The target was an AfsR/SARP family transcriptional regulator from Actinomadura, possibly a single domain of it.

Target sequence: MNFGILGPLTVWREGERLDLGTPKARVLLAVLLCHAGTPVPEDQLIGALWGDAPPKSAGKNVQTYVHRLRRRLGDPARVVRQGPGYLVSLVRDELDAARFEDLAAQGAPRRRPVSRRRRPAICAKR

Starting nanobody, numbered sequentially along the chain: QVQLVETGGGLVQPGGSLRLSCTASGFTVRNYQLTWYRQAPGKQRELVAVITANDGNTNYTDSVRGRFTISRDNTKNMVYLQMNSLKPEDTAVYYCNVALSSSWGQGTQVTVSS

Every structure and binding outcome described here was predicted by computation, and none was measured in an assay.

The first round made the replacement N57Q in the binder's CDR2, where the asparagine formed a hydrogen bond to the backbone of target R81. The calculation strongly disfavored it, and the starting design remained the incumbent. The variant could not be placed reliably on the target. Glutamine keeps the amide but carries it one methylene farther out, which suggests that this bond to a relatively fixed backbone depended on the reach of the side chain.

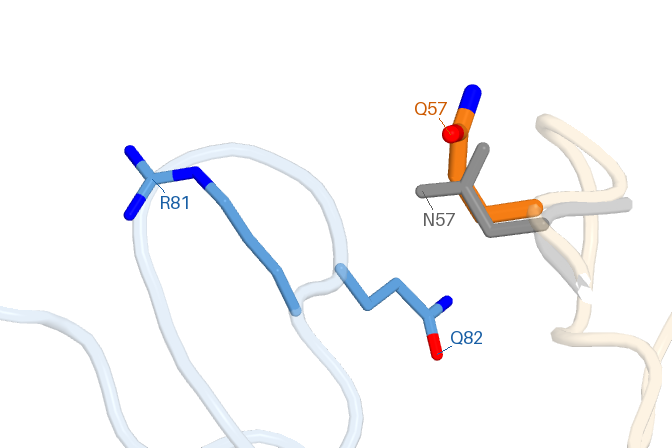
N57Q is shown near target R81 and Q82, with the old side chain in gray, the new one in orange and target residues in blue. Each close-up shows one of several predicted models, with close polar atoms joined by dashes; only those that persist from model to model count as bonds in the text.

The second round combined N59D in CDR2 with S102T in CDR3. Binder N59 had hydrogen-bonded to the backbone of target P76 and rested against A77 and V80, while S102 only grazed target R92, D102 and Q106. The pair was expected to hurt binding badly and was discarded. No dependable complex emerged. Aspartate cannot donate a hydrogen bond to a backbone carbonyl and would put a charge beside nonpolar groups, a plausible cause, although the two replacements were not separated.

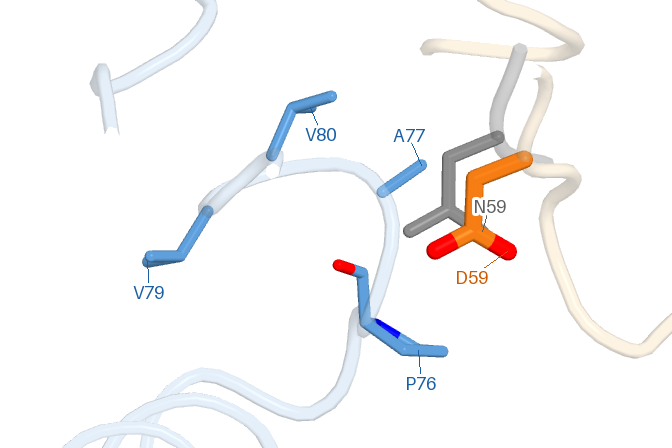
N59D is shown with target P76, A77, V79 and V80.

Next came V50Q in CDR2 together with A99Q in CDR3. The valine had lain against target V80, and the alanine had made only a glancing contact with target R92. This combination was heavily disfavored by the calculation, leaving the incumbent in place. The model gave no trustworthy arrangement of the two proteins. Both replacements exchanged a small nonpolar side chain for a longer polar one, and this round alone could not say which was responsible.

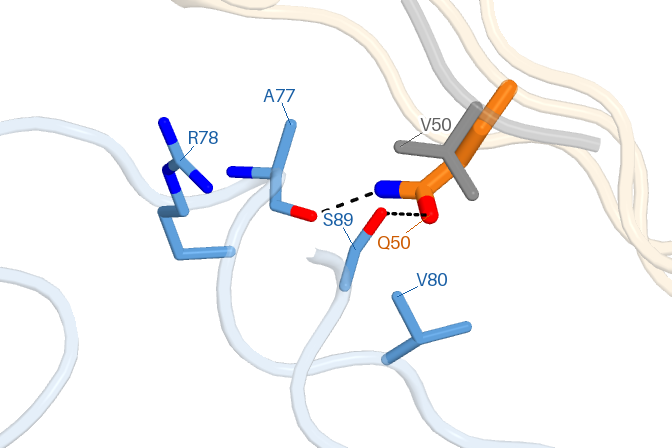
V50Q is shown among target A77, R78, V80 and S89.

The fourth round tried N97D at the base of CDR3, where the asparagine sat against target V91. It was expected to hurt severely and was not kept. Once more the binder's position became uncertain. Since aspartate has nearly the shape of asparagine, the likely problem was chemical: a carboxylate is costly to remove from water, and a valine offers it nothing in return.

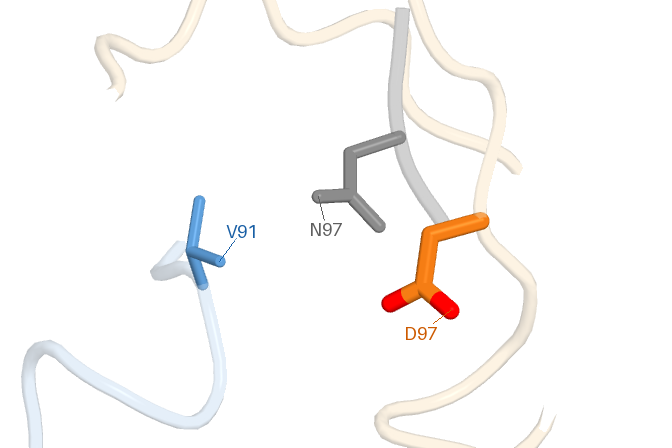
N97D is shown beside target V91.

The fifth round made A99Q by itself, replacing the alanine that had only brushed target R92. The calculation favored it, and the variant became the incumbent. Q99 hydrogen-bonded to the backbone of target V88 and L90 and lay against S89. Its neighbors engaged as well: binder L100 met target A36 and made a main-chain hydrogen bond with L90, and binder S101 made another with target R92. The glutamine appeared to fasten CDR3 along this stretch of the target. By inference, V50Q had been the damaging member of the earlier pair, probably because it spoiled a hydrophobic contact.

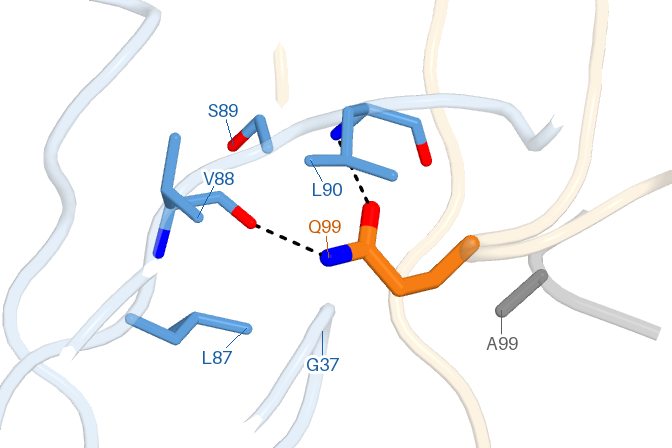
A99Q is shown with target G37 and the stretch from L87 to L90.

On this background, the sixth round introduced N59F. In the incumbent, the asparagine bonded to the backbone of target P76 and touched A77. The replacement was expected to help and was carried forward with Q99. F59 gave up the hydrogen bond but spread across target A77, V80 and R81. This patch seemed to reward nonpolar coverage more than a polar bond, a reading consistent with the poor showing of the pair containing N59D.

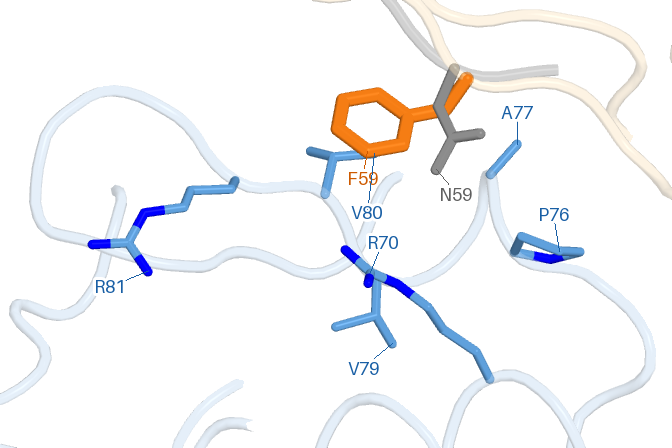
N59F is shown with target residues including P76, A77, V80 and R81.

The seventh round placed A53E in CDR2, where the alanine now lay just within reach of target Q82. The calculation disfavored it by a wide margin, so alanine stayed. E53 found no lasting partner, and the surrounding loop lost contacts: binder T52 parted from target Q82, while D55 and N57 lost their bonds to the backbone of target G83 and R81. The long, charged side chain may have prevented CDR2 from seating closely. A residue with little contact of its own can still matter to the fit of its neighbors.

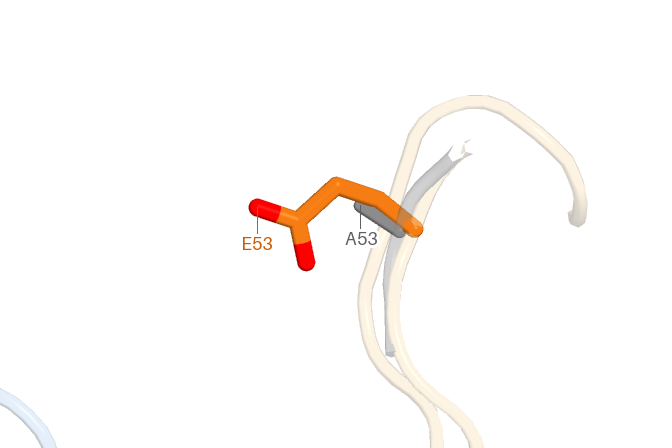
A53E is shown with the old binder laid onto the new pose and no target residue near enough to draw.

In the eighth round, T52F replaced the CDR2 threonine that nestled against target V80 and Q82. It was expected to hurt greatly and was dropped. No convincing binding mode was found, so there were no new contacts to inspect. A reasonable inference is that the ring was too large for the space that threonine filled.

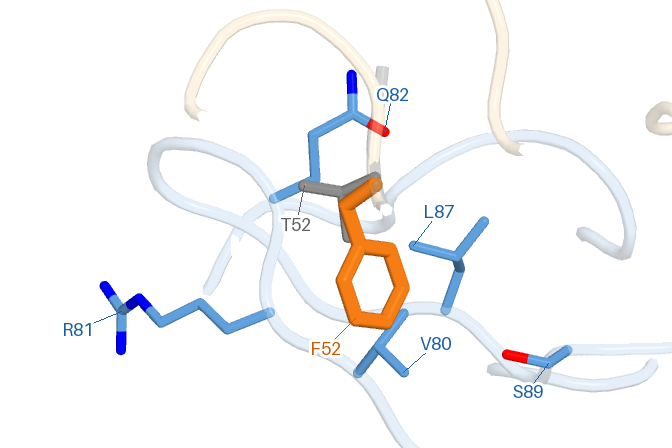
T52F, laid onto the earlier design's pose, is shown with target V80, R81, Q82, L87 and S89.

The ninth round exchanged the same threonine, still against target V80 and Q82, for a residue of similar size with T52D. This too was strongly disfavored by the calculation and set aside. D52 merely skimmed target R81 and Q82, the bonds from binder D55 and N57 to the target backbone disappeared, and F59 no longer lay on target R81. Taken together, the two replacements suggested that this position needed a side chain both compact and uncharged.

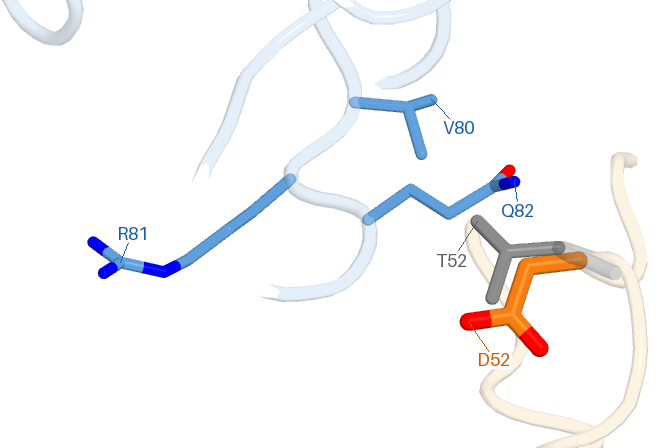
T52D is shown beside target V80, R81 and Q82.

The tenth round made N54S, at a CDR2 residue in only faint contact with target Q82. It was expected neither to help nor to hurt, and the incumbent was retained. S54 had no persistent contact with the target. Binder V50 lost its contact with target A77, and T61 its hydrogen bond to target D75, at no evident cost. Position 54 was probably peripheral enough to accept either small polar residue.

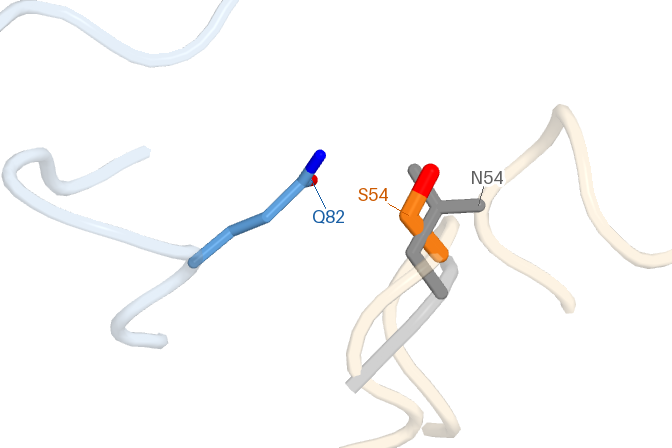
N54S is shown near target Q82.

The eleventh round returned to CDR3 with Q99S. The glutamine had rested on target G37 and S89 while bonding to the backbone of V88 and L90. The calculation disfavored the serine, and Q99 stayed. S99 only grazed target R92. The main-chain bond between binder L100 and target L90 was lost, as were the contacts of binder V50 with target A77 and V80, although binder Q33 gained one with target S89. Serine, though polar, was presumably too short to span the gap to the target backbone.

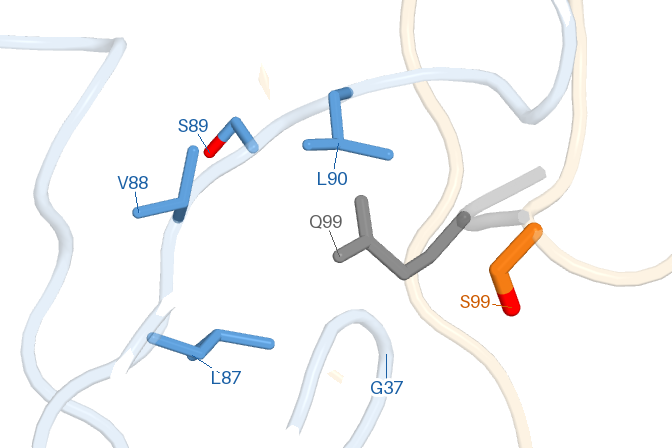
Q99S is shown with target G37, L87, V88, S89 and L90.

The twelfth round tested L100N. This CDR3 leucine touched target A36, G37, L90 and R92, and its main chain bonded to that of L90. The calculation was essentially indifferent, so the incumbent stood. N100 preserved the main-chain bond and still met G37 and R92. The position's contribution may therefore have come mostly from its backbone, which both residues could supply.

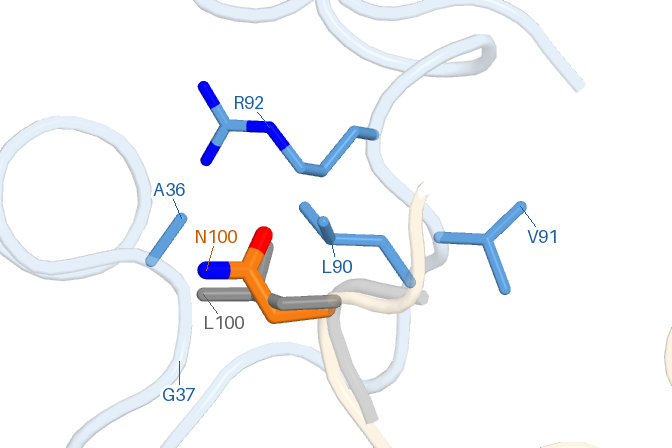
L100N is shown among target A36, G37, L90, V91 and R92.

The thirteenth round paired A53T in CDR2 with S101D in CDR3. The alanine had scarcely reached target Q82, and the serine shared a main-chain hydrogen bond with target R92. Together they were expected to hurt a great deal, and neither was kept. T53 gained a hydrogen bond to target Q82, and binder W104 a contact with target D93, but D101 lost the main-chain bond and only brushed target V91 and R92. Binder V50 also left target A77 and V80, and T61 lost its bond to target D75. These losses apparently outweighed the gains, though the blame could not be assigned to either replacement alone.

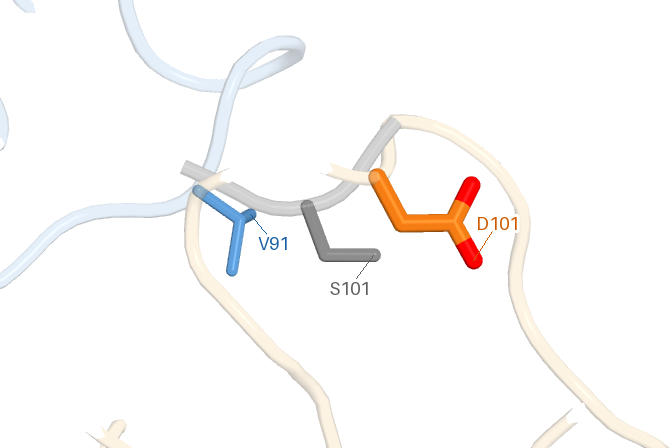
S101D is shown next to target V91.

The fourteenth round brought two CDR3 replacements, V98L and S102N. The valine had lightly touched target V91, and the serine had done the same with target R92 and D102. The pair was favored by the calculation and joined F59 and Q99 in a new incumbent. N102 settled against target R92, whereas L98 stayed at the fringe of L90 and V91. Elsewhere, binder D55 gained a contact with target Q82, while Y37 let go of target E94 and V50 of target A77. The longer asparagine may have supported the arginine, or the leucine may have adjusted the loop, but these mixed changes did not clearly explain the gain.

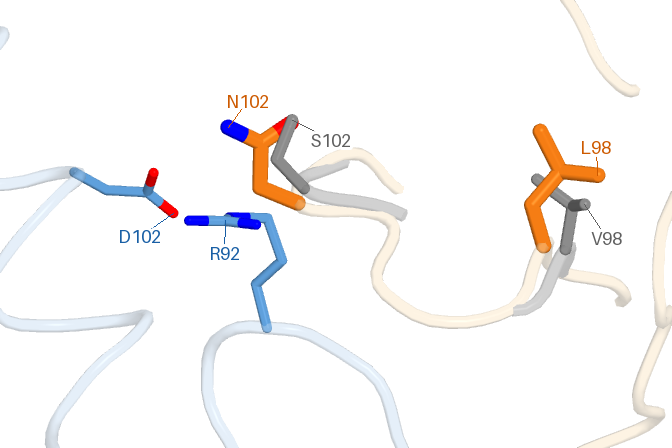
S102N and V98L are shown with target R92 and D102.

In the fifteenth round, Q99T replaced the glutamine, which now lay against target L87 and S89 and still bonded to the backbone of V88 and L90. The change was expected to hurt and was not adopted. T99 made only marginal contact with target G37, V88 and L90, and the bond from binder T61 to target D75 was lost. Like alanine and serine, threonine seemed to lack the reach of glutamine's amide.

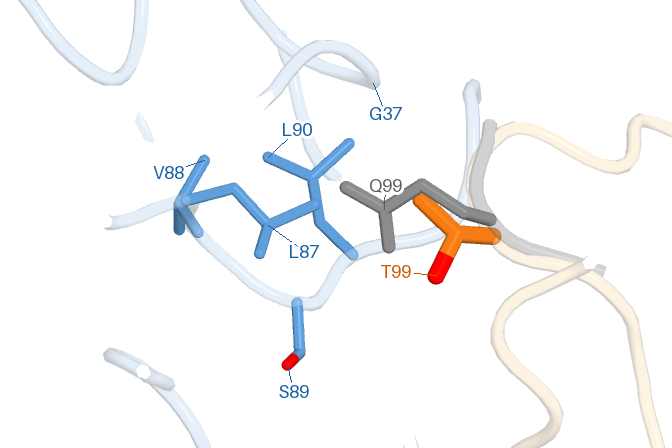
Q99T is shown with target G37 and L87 through L90.

The sixteenth round combined D55M in CDR2 with L100E in CDR3. The aspartate had leaned on target Q82 and bonded to the backbone of G83, while the leucine touched target A36, G37, L90 and R92 and held its main-chain bond with L90. The calculation sharply disfavored the pair, and the incumbent remained. The complex could not be modelled with confidence. Methionine may have forfeited the bond to G83, or glutamate may have put a charge where neutral asparagine had been tolerated, and the two effects could not be told apart.

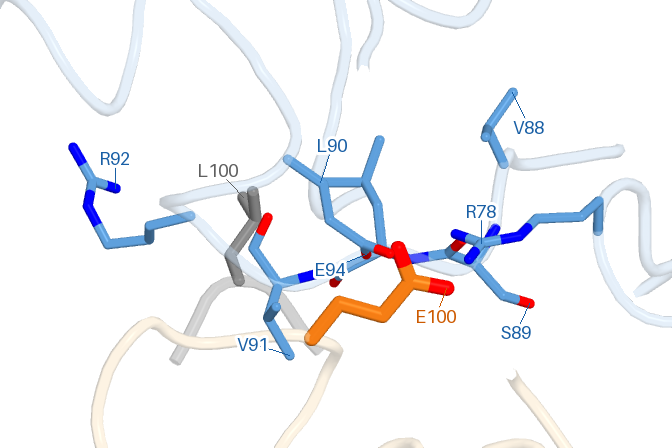
L100E, laid onto the earlier design's pose, is shown with target R78, V88 through R92, and E94.

The best design overall came from the fourteenth round. It carried N59F, V98L, A99Q and S102N, had a confidently predicted interface, and was strongly favored over the start.

Its sequence was: QVQLVETGGGLVQPGGSLRLSCTASGFTVRNYQLTWYRQAPGKQRELVAVITANDGNTFYTDSVRGRFTISRDNTKNMVYLQMNSLKPEDTAVYYCNLQLSNSWGQGTQVTVSS

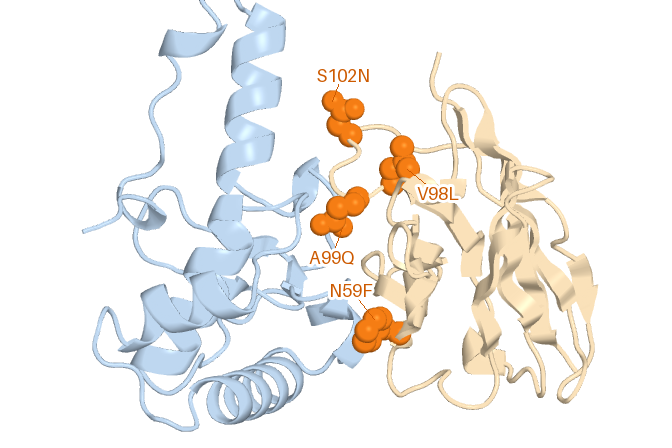
The final complex is shown with the target in pale blue, the binder in pale orange and the side chains that differ from the start as orange spheres.

The predictions favored a binder that met the target's exposed backbone in two places and covered the nonpolar surface nearby. Along target V88 to R92, this meant a glutamine at binder position 99, long enough to reach the backbone, supported by main-chain bonds from positions 100 and 101. Leucine and asparagine served about equally at 100, neutral asparagine was preferred to aspartate at 97, and L98 and N102 were favored as a pair. Along target A77 to G83, the preferred CDR2 had an aromatic ring at 59, a hydrophobic valine at 50, a compact threonine at 52, a small alanine at 53 and a short amide at 57, with D55 bonding to the backbone of target G83.

Other binder contacts persisted but were never varied, among them Q33 with target S89, Y37 and W104 with target V91, L47 with target A77 and R78, and the salt bridge from R45 to target D93. The predictions argued against shortening residue 99, lengthening residue 57 or putting bulk at 52. Most consistently, they disfavored new acidic side chains at the interface, singly at 52, 53 and 97, and as members of pairs at 59, 100 and 101.